The target was a VRR-NUC domain-containing protein from Treponema primitia.

Target sequence: MSNTPESKVLRACLKFLEDMGFYAWRNGVGAIQIRPGQFYRFGKPGSSDILGVLPGGKVLAVECKADKGRLSDIQKEFLKAVESLGGVVVVARSTKDIEKILCERGYLKTGILNFGE

Starting nanobody, numbered sequentially along its chain: DVQLQASGGGSVQAGGSLRLSCVASQNIEDFYAVGWYRQVPGSQRERVALINAVQIIYAGSVEGRFTISRDNAKNSIYLQMNNLKPEDSAVYYCRAATRKTYWGQGTQVTVSS

Folding the sequences together gives this model.
Amino acid sequence: MSNTPESKVLRACLKFLEDMGFYAWRNGVGAIQIRPGQFYRFGKPGSSDILGVLPGGKVLAVECKADKGRLSDIQKEFLKAVESLGGVVVVARSTKDIEKILCERGYLKTGILNFGE
Amino acid sequence: DVQLQASGGGSVQAGGSLRLSCVASQNIEDFYAVGWYRQVPGSQRERVALINAVQIIYAGSVEGRFTISRDNAKNSIYLQMNNLKPEDSAVYYCRAATRKTYWGQGTQVTVSS
């Protein structure tokens, strides 16, 4: 993982999600040269930097951006597709952006569970 | 700053039970998540149990045997450990999280055959 501002946002966001008990992972997109002139491409172009699954089976998609970063058209398209199918999407420039959307959607709040002991 | 004090460890024969307690220095309703982790020497800490606002999560190796719970009036988090096995022997840590993570001091659990 590079040491860019975006990669720092990604690491912080993934750690935040894991620390709160959410099932999430870094999503890889790219290409590997397997021999001269031949590449193996992996991942879905435009798919978000972090993917996860929230309680109820909802997809979580987090596109990580540095403060001045912009979404590409294919990134916007991916986020729209996830959201239109009932997933939770966020463009995160810090963990506060993830915290905000998860709080708004009821996945994250203070007052841990009372039922079941 | 939040302080967490874990207690309740000890030695027990296999098949026995222990109850761990963790007292927080502030209202545990202020956290997004609370949990218990354990560590054997030479290994990473592993999550044993966690409560957040939407679910309770257990490690597969303890599911059905351990129960995490809380008492808001006492600012306390508990781990009831039943049917203990030698492989449950570890130092147990409680943890609480907001944007920051807070750890308690460890409490040793030793299960003899």
């Amino acid at each position: 993982m590079s040491n860019t501002p975006e990669s720092k946002v990604l690491r912080a966001c993934l750690k935040f999600l894991e620390d709160m008990g959410f099932y999430a992972w870094r999503n890889g997109v790219g290409a590997i040269q397997i021999r001269p002139g031949q590449f193996y491409r992996f991942g879905k172009p435009g798919s978000s930097d972090i993917l996860g699954v929230l309680p109820g089976g909802k997809v979580l998609a987090v596109e990580c951006k540095a403060d001045k970063g912009r979404l590409s058209d294919i990134q916007k398209e991916f986020l729209k597709a996830v959201e239109s199918l009932g997933g939770v999407v966020v463009v995160a420039r810090s963990t506060k952006d993830i915290e905000k959307i998860l709080c708004e959607r009821g996945y994250l709040k203070t007052g841990i569970l009372n039922f079941g002991e | 700053d939040v302080q967490l004090q874990a207690s309740g460890g000890g030695s027990v024969q296999a098949g026995g039970s222990l109850r761990l307690s963790c007292v927080a220095s502030q209202n545990i309703e202020d956290f997004y998540a609370v949990g218990w982790y354990r560590q054997v020497p030479g290994s990473q800490r592993e999550r044993v149990a966690l409560i957040n606002a939407v679910q309770i999560i257990y490690a597969g190796s303890v599911e059905g045997r351990f129960t995490i719970s809380r008492d808001n009036a006492k600012n306390s988090i508990y781990l009831q450990m039943n049917n203990l096995k030698p492989e449950d022997s570890a130092v147990y840590y409680c943890r609480a999280a907001t944007r920051k993570t807070y750890w308690g001091q460890g409490t040793q659990v030793t299960v003899s055959s």

All structures and outcomes here were computed, so prediction rather than experiment decided each comparison.

## Mutant 1: E29D

In the binder's CDR1, E29 lay against target G111, their backbones hydrogen-bonded. Predicted binding strength for E29D seemed level with the starting design, which remained the baseline. Aspartate kept both contacts, probably because a backbone bond depends little on side-chain length.

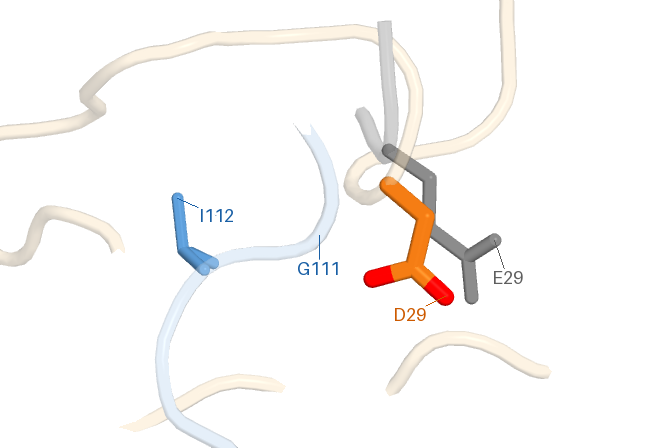
E29D near target G111 and I112, with the old side chain gray, the new one orange and target residues blue. Only one of the repeated predictions is pictured each time, with dashes for its possible hydrogen bonds; the description keeps to bonds found in a majority of the models.

## Mutant 2: I28V/Y32R/N52L

In CDR1, I28 grazed target I112, while Y32 touched target M20, C103 and L108 through T110 and hydrogen-bonded to E99. N52 in CDR2 bonded to the target backbone at M20 and L113. The prediction was a large regression from the baseline. No reliable pose emerged, and no single mutation could be blamed.

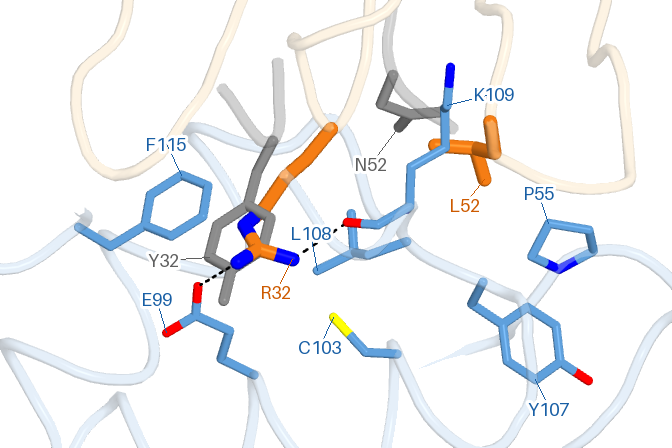
Y32R and N52L with nearby target residues, including E99, C103 and L108.

## Mutant 3: R99L

The binder's R99, in CDR3, touched target K96 and formed a salt bridge with target E99. R99L versus the baseline was a tie in modelled binding, and arginine stayed. Leucine rested against target F16, T95, K96 and E99, so nonpolar packing may have offset the lost salt bridge.

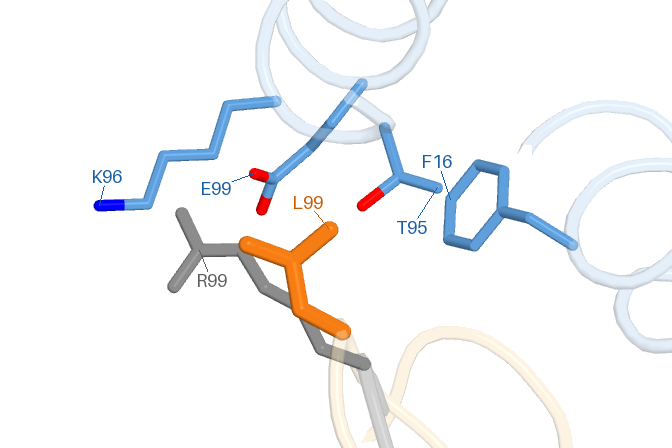
R99L beside target F16, T95, K96 and E99.

## Mutant 4: V54L

V54 in CDR2 sat against target P55 and Y107. Predicted binding was stronger for V54L, which became the baseline. Leucine kept the same partners, and its longer hydrophobic side chain probably fitted their rings more closely.

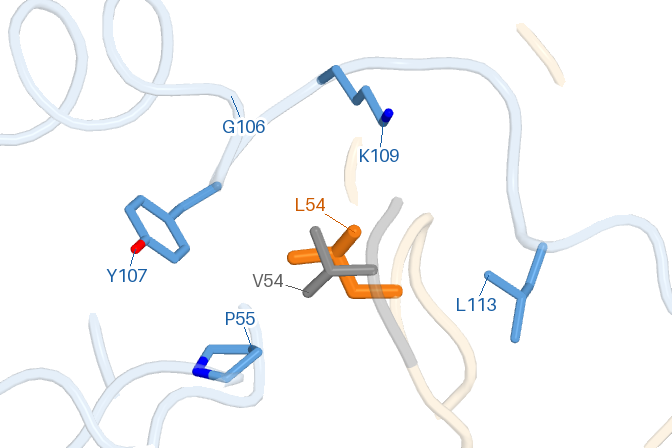
V54L beside target P55 and Y107.

## Mutant 5: Y32F/V34I/T98A

Binder Y32 hydrogen-bonded to target E99, V34 in CDR1 touched target I112, and T98 in CDR3 skimmed target M20. Computed binding marked a step back from the baseline. Phenylalanine kept most of the ring's contacts but lost target C103 and the bond to E99, while the other sites changed little. The missing hydroxyl was a plausible cause, though never tested alone.

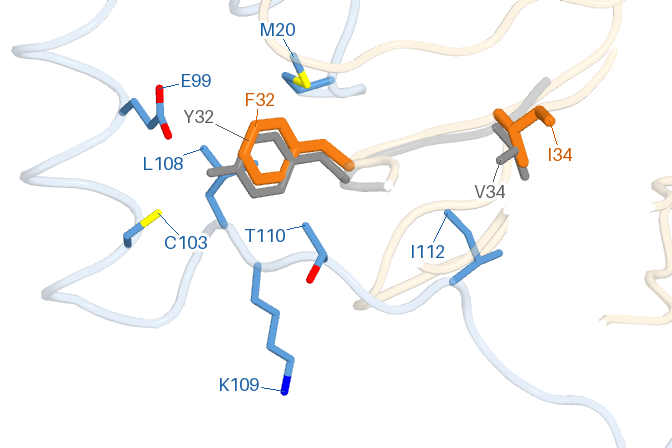
Y32F and V34I with target M20, E99, C103 and I112.

## Mutant 6: Y32W/T98G/R99K

Binder Y32 and R99 both engaged target E99, and T98 lay at the edge of target M20. In predicted binding, the advantage went to the baseline by a wide margin. The mutant could not be placed reliably, leaving tryptophan's bulk and glycine's flexibility as untested explanations.

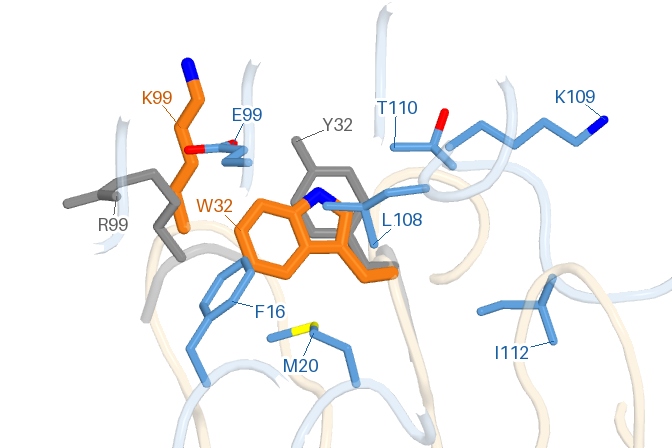
Y32W and R99K laid onto the baseline pose, near target F16, M20 and E99.

## Mutant 7: A53L

A53 in CDR2 touched only target K109. A53L was predicted to bind more strongly and became the baseline. Leucine reached target Y107 and L108 as well, probably burying more nonpolar surface. The pose also shifted: binder Q26 and D30 met target F115, binder E29 moved its backbone bond from target G111 to K109, and binder Y32 left target K109 and T110.

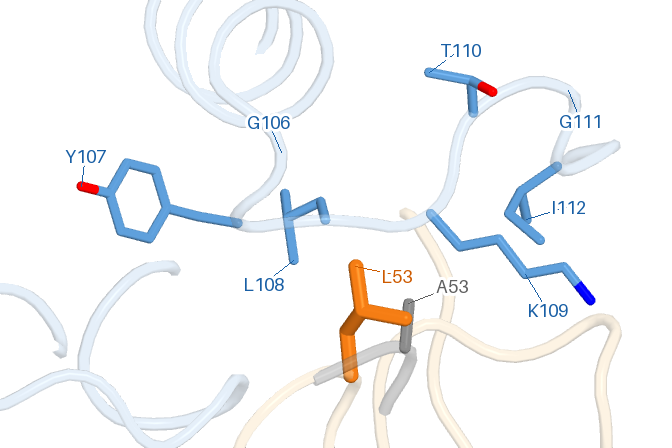
A53L along the target loop from G106 to I112.

## Mutant 8: E29D

Binder E29 now held target K109 through a backbone hydrogen bond and a salt bridge. E29D brought essentially no change in computed binding and was not kept. Aspartate retained only the salt bridge, and binder D30 lost target F115, suggesting some tolerance in this region.

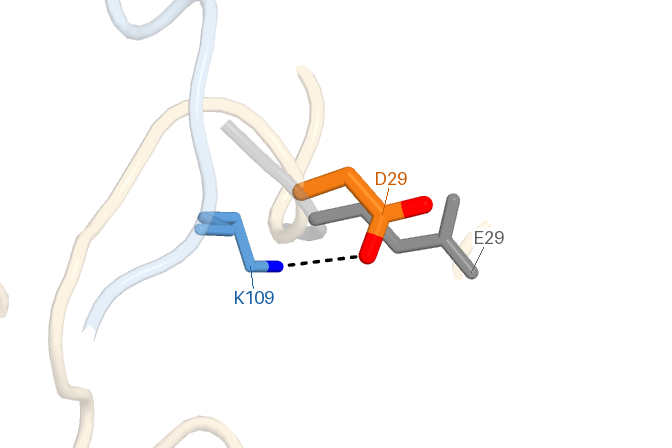
E29D beside target K109.

## Mutant 9: Y32L/R99I/Y102N

Binder Y32 and R99 made polar contacts with target E99, while Y102 in CDR3 bonded to the backbone of target F115. The modelled comparison heavily favored the baseline. There was no dependable pose, although removing three polar side chains together could plausibly have undone the fit.

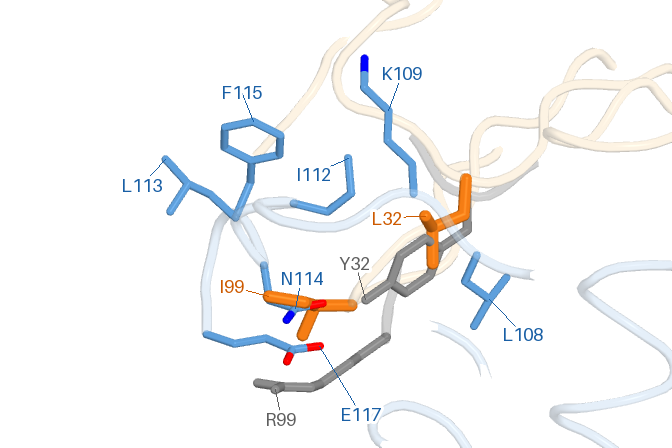
Y32L and R99I laid onto the baseline pose, near target L108, I112 and N114.

## Mutant 10: I57T/R95I/T98S

I57 in CDR2 touched target G21. In CDR3, R95 formed a salt bridge and a hydrogen bond with target D19, and T98 contacted target I112 and N114. Predicted binding strength fell far below the baseline. No pose was trustworthy; losing the charge pair with D19 was one possible cause.

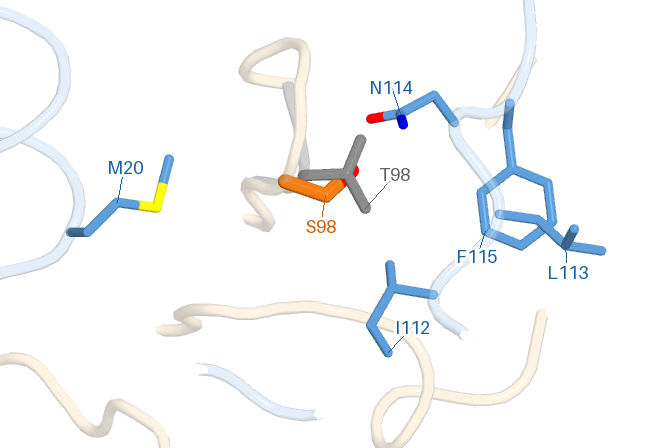
T98S laid onto the baseline pose, near target I112 and N114.

## Mutant 11: V34L/T98R/T101V

Binder V34 had no consistent target contact. In CDR3, T98 touched target I112 and bonded to N114, while T101 brushed target D19. The prediction was an improvement, and all three mutations entered the baseline.

R98 lay against target I112, F115 and E117, forming a salt bridge with E117, which binder R99 and Y102 also engaged. V101 settled against target D19, while L34 still lacked a steady partner. Pairing a positive side chain with the target's acidic last residue may have helped, but no mutant isolated that effect.

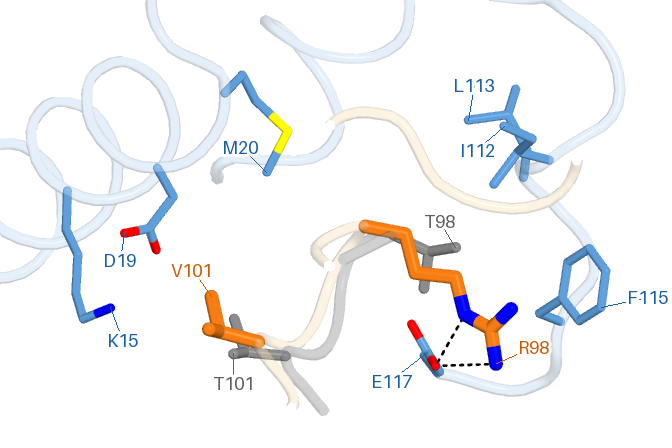
T98R and T101V with target D19, I112, F115 and E117.

## Mutant 12: Y32P/A33S/R99Y

Y32 and A33 in CDR1 rested on target M20, and binder R99 paired with target E99. For expected binding, the baseline held a large advantage. The mutant adopted a different pose, with P32 on target G21, S33 bonded to the backbone of target D19, and Y99 at target Y107 and K109. Together, the mutations seemed incompatible with the earlier arrangement.

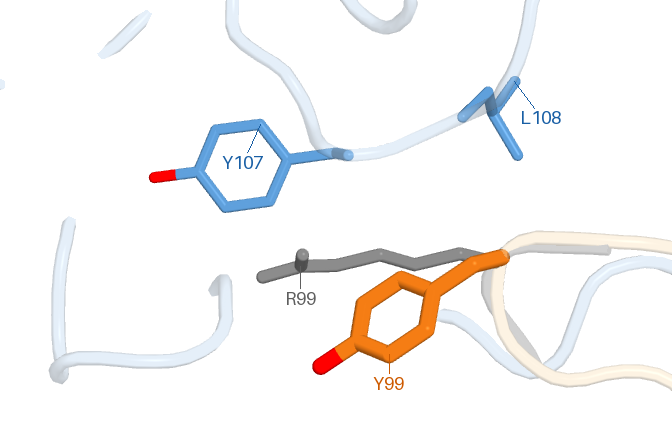
R99Y near target Y107 and L108, with the baseline binder laid onto the mutant's pose.

## Mutant 13: N52S/L53P/V101S

Binder N52 bonded to the backbone of target M20, L53 touched target Y107 and L108, and V101 touched target D19. Computed binding appeared much weaker than the baseline's. No convincing pose was found. Proline may have distorted CDR2, but its effect could not be separated from the others.

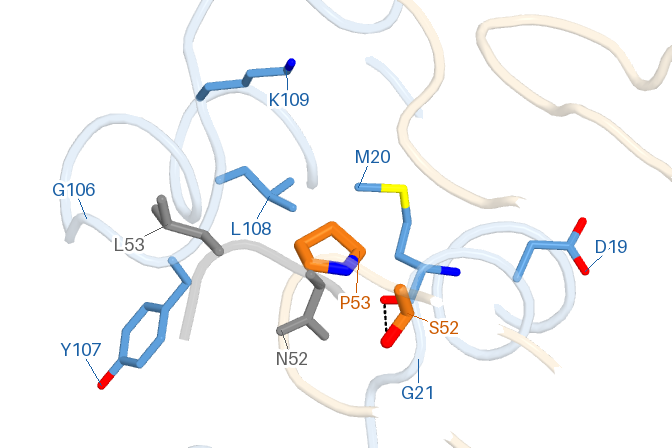
L53P and N52S near target M20, Y107 and L108.

## Mutant 14: N52S

This mutation alone shortened the binder side chain that bonded to the backbone of target M20. The result was a predicted regression from the baseline. Serine only grazed M20, apparently too short to make the bond. Binder L50 also lost target M20, and L53 lost target Y107.

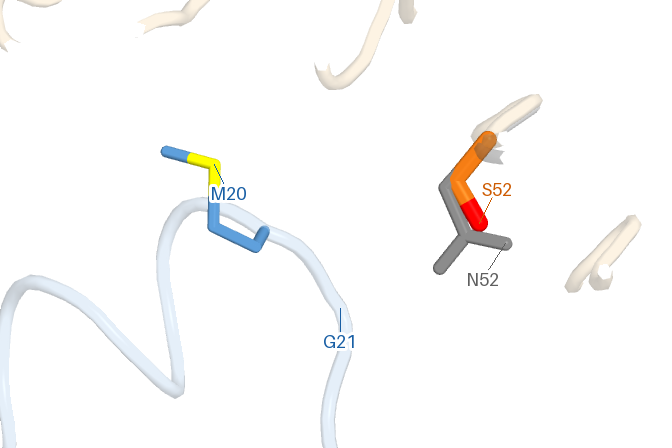
N52S beside target M20 and G21.

## Mutant 15: L53E/R95F/R99G

Binder L53 lay on target Y107 and L108, while binder R95 and R99 formed salt bridges with target D19 and E99, respectively. The baseline came out far ahead in modelled binding. The mutant's placement was uncertain, perhaps because it gave up a hydrophobic contact and both charge pairs at once.

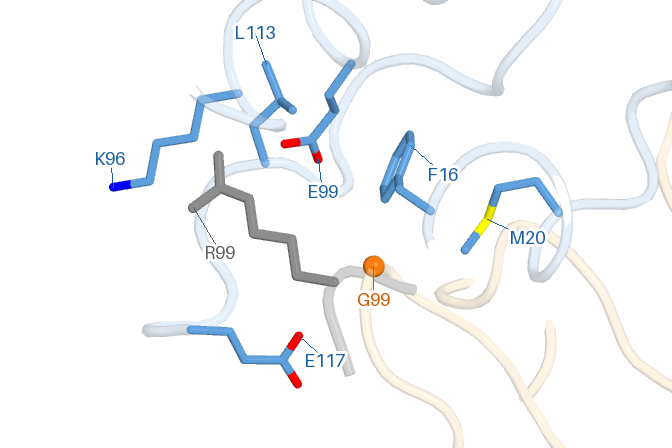
R99G laid onto the baseline pose, near target K96, E99 and E117.

## Mutant 16: L53Q

Here only binder L53, the partner of target Y107 and L108, was changed. Predicted binding strength for L53Q was far lower than for the baseline. Glutamine left both residues, touching target K109 and bonding to its backbone instead. A new hydrogen bond was apparently a poor substitute for hydrophobic packing on this loop.

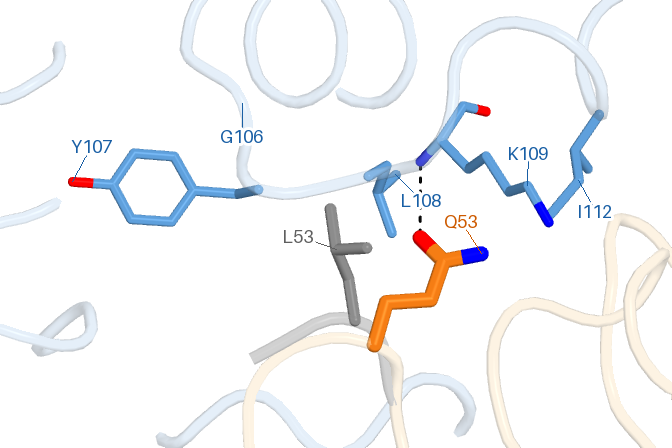
L53Q beside target Y107, L108 and K109.

## Mutant 17: D30M

D30 in CDR1 rested against target F115. D30M registered as a decline from the baseline in computed binding. Methionine merely brushed target L113, binder E29 lost its backbone bond to target K109, and binder Y32 and R98 lost target I112. Despite the aromatic neighbor, a more hydrophobic side chain seemed to disturb the local fit.

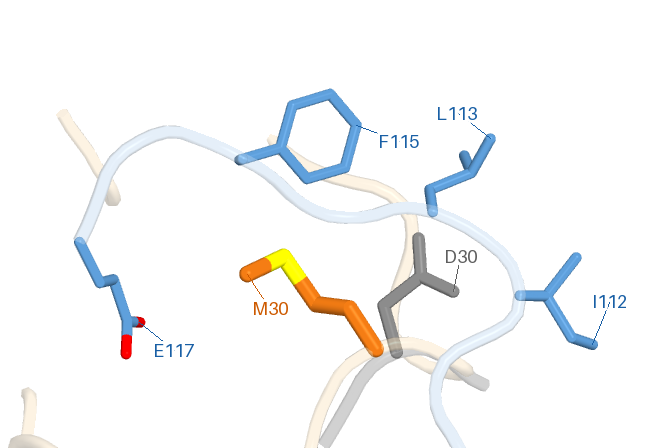
D30M near target I112, L113 and F115.

## Mutant 18: V101R

V101 in CDR3 sat against target D19. Between V101R and the baseline, predicted binding strongly favored the baseline. Arginine gained a salt bridge with D19 but came close to the target's positively charged K15, and binder contacts with target Y107, I112 and F115 were lost elsewhere. Repulsion and added bulk probably outweighed the new charge pair.

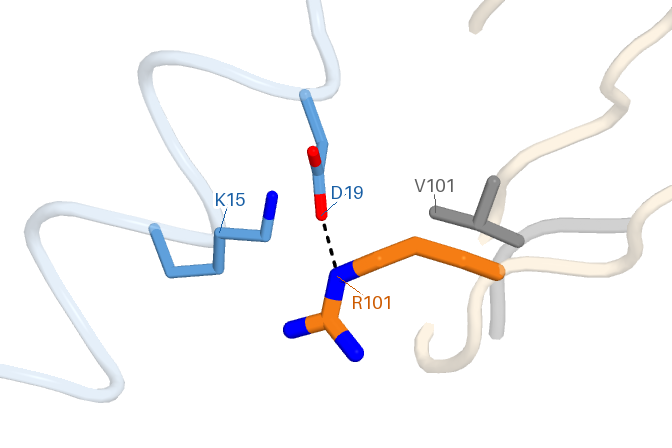
V101R beside target K15 and D19.

## The final design and the target's preferences

The best design was mutant 11, carrying V34L/A53L/V54L/T98R/T101V. It had a confidently modelled interface and was predicted to bind far better than the starting nanobody.

Final sequence: DVQLQASGGGSVQAGGSLRLSCVASQNIEDFYALGWYRQVPGSQRERVALINLLQIIYAGSVEGRFTISRDNAKNSIYLQMNNLKPEDSAVYYCRAARRKVYWGQGTQVTVSS

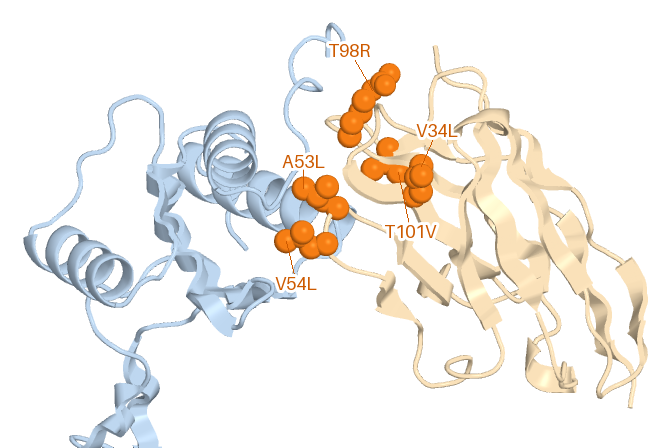
The final complex, with the target pale blue, the binder pale orange and side chains that differ from the start as orange spheres.

The predictions most clearly favored leucines at binder positions 53 and 54, covering target P55, Y107 and L108, since each helped as a single mutation. They also preferred asparagine to serine at binder position 52, reaching the backbone of target M20, and aspartate to methionine at position 30, beside target F115.

Support for the other anchors came from combined mutations and was less direct. The favored binder had Y32, with its ring among target M20, C103, L108 and I112 and a hydrogen bond to target E99. It also paired R95 with target D19 and R98 with target E117. Binder R99 paired with target E99, although leucine did about as well there in the starting design.

The predictions argued against polar glutamine at binder position 53, and against replacing compact V101 with a long, positive side chain near target K15. Every mutant that replaced binder Y32 or R95 also fared worse, so they favored leaving both in place.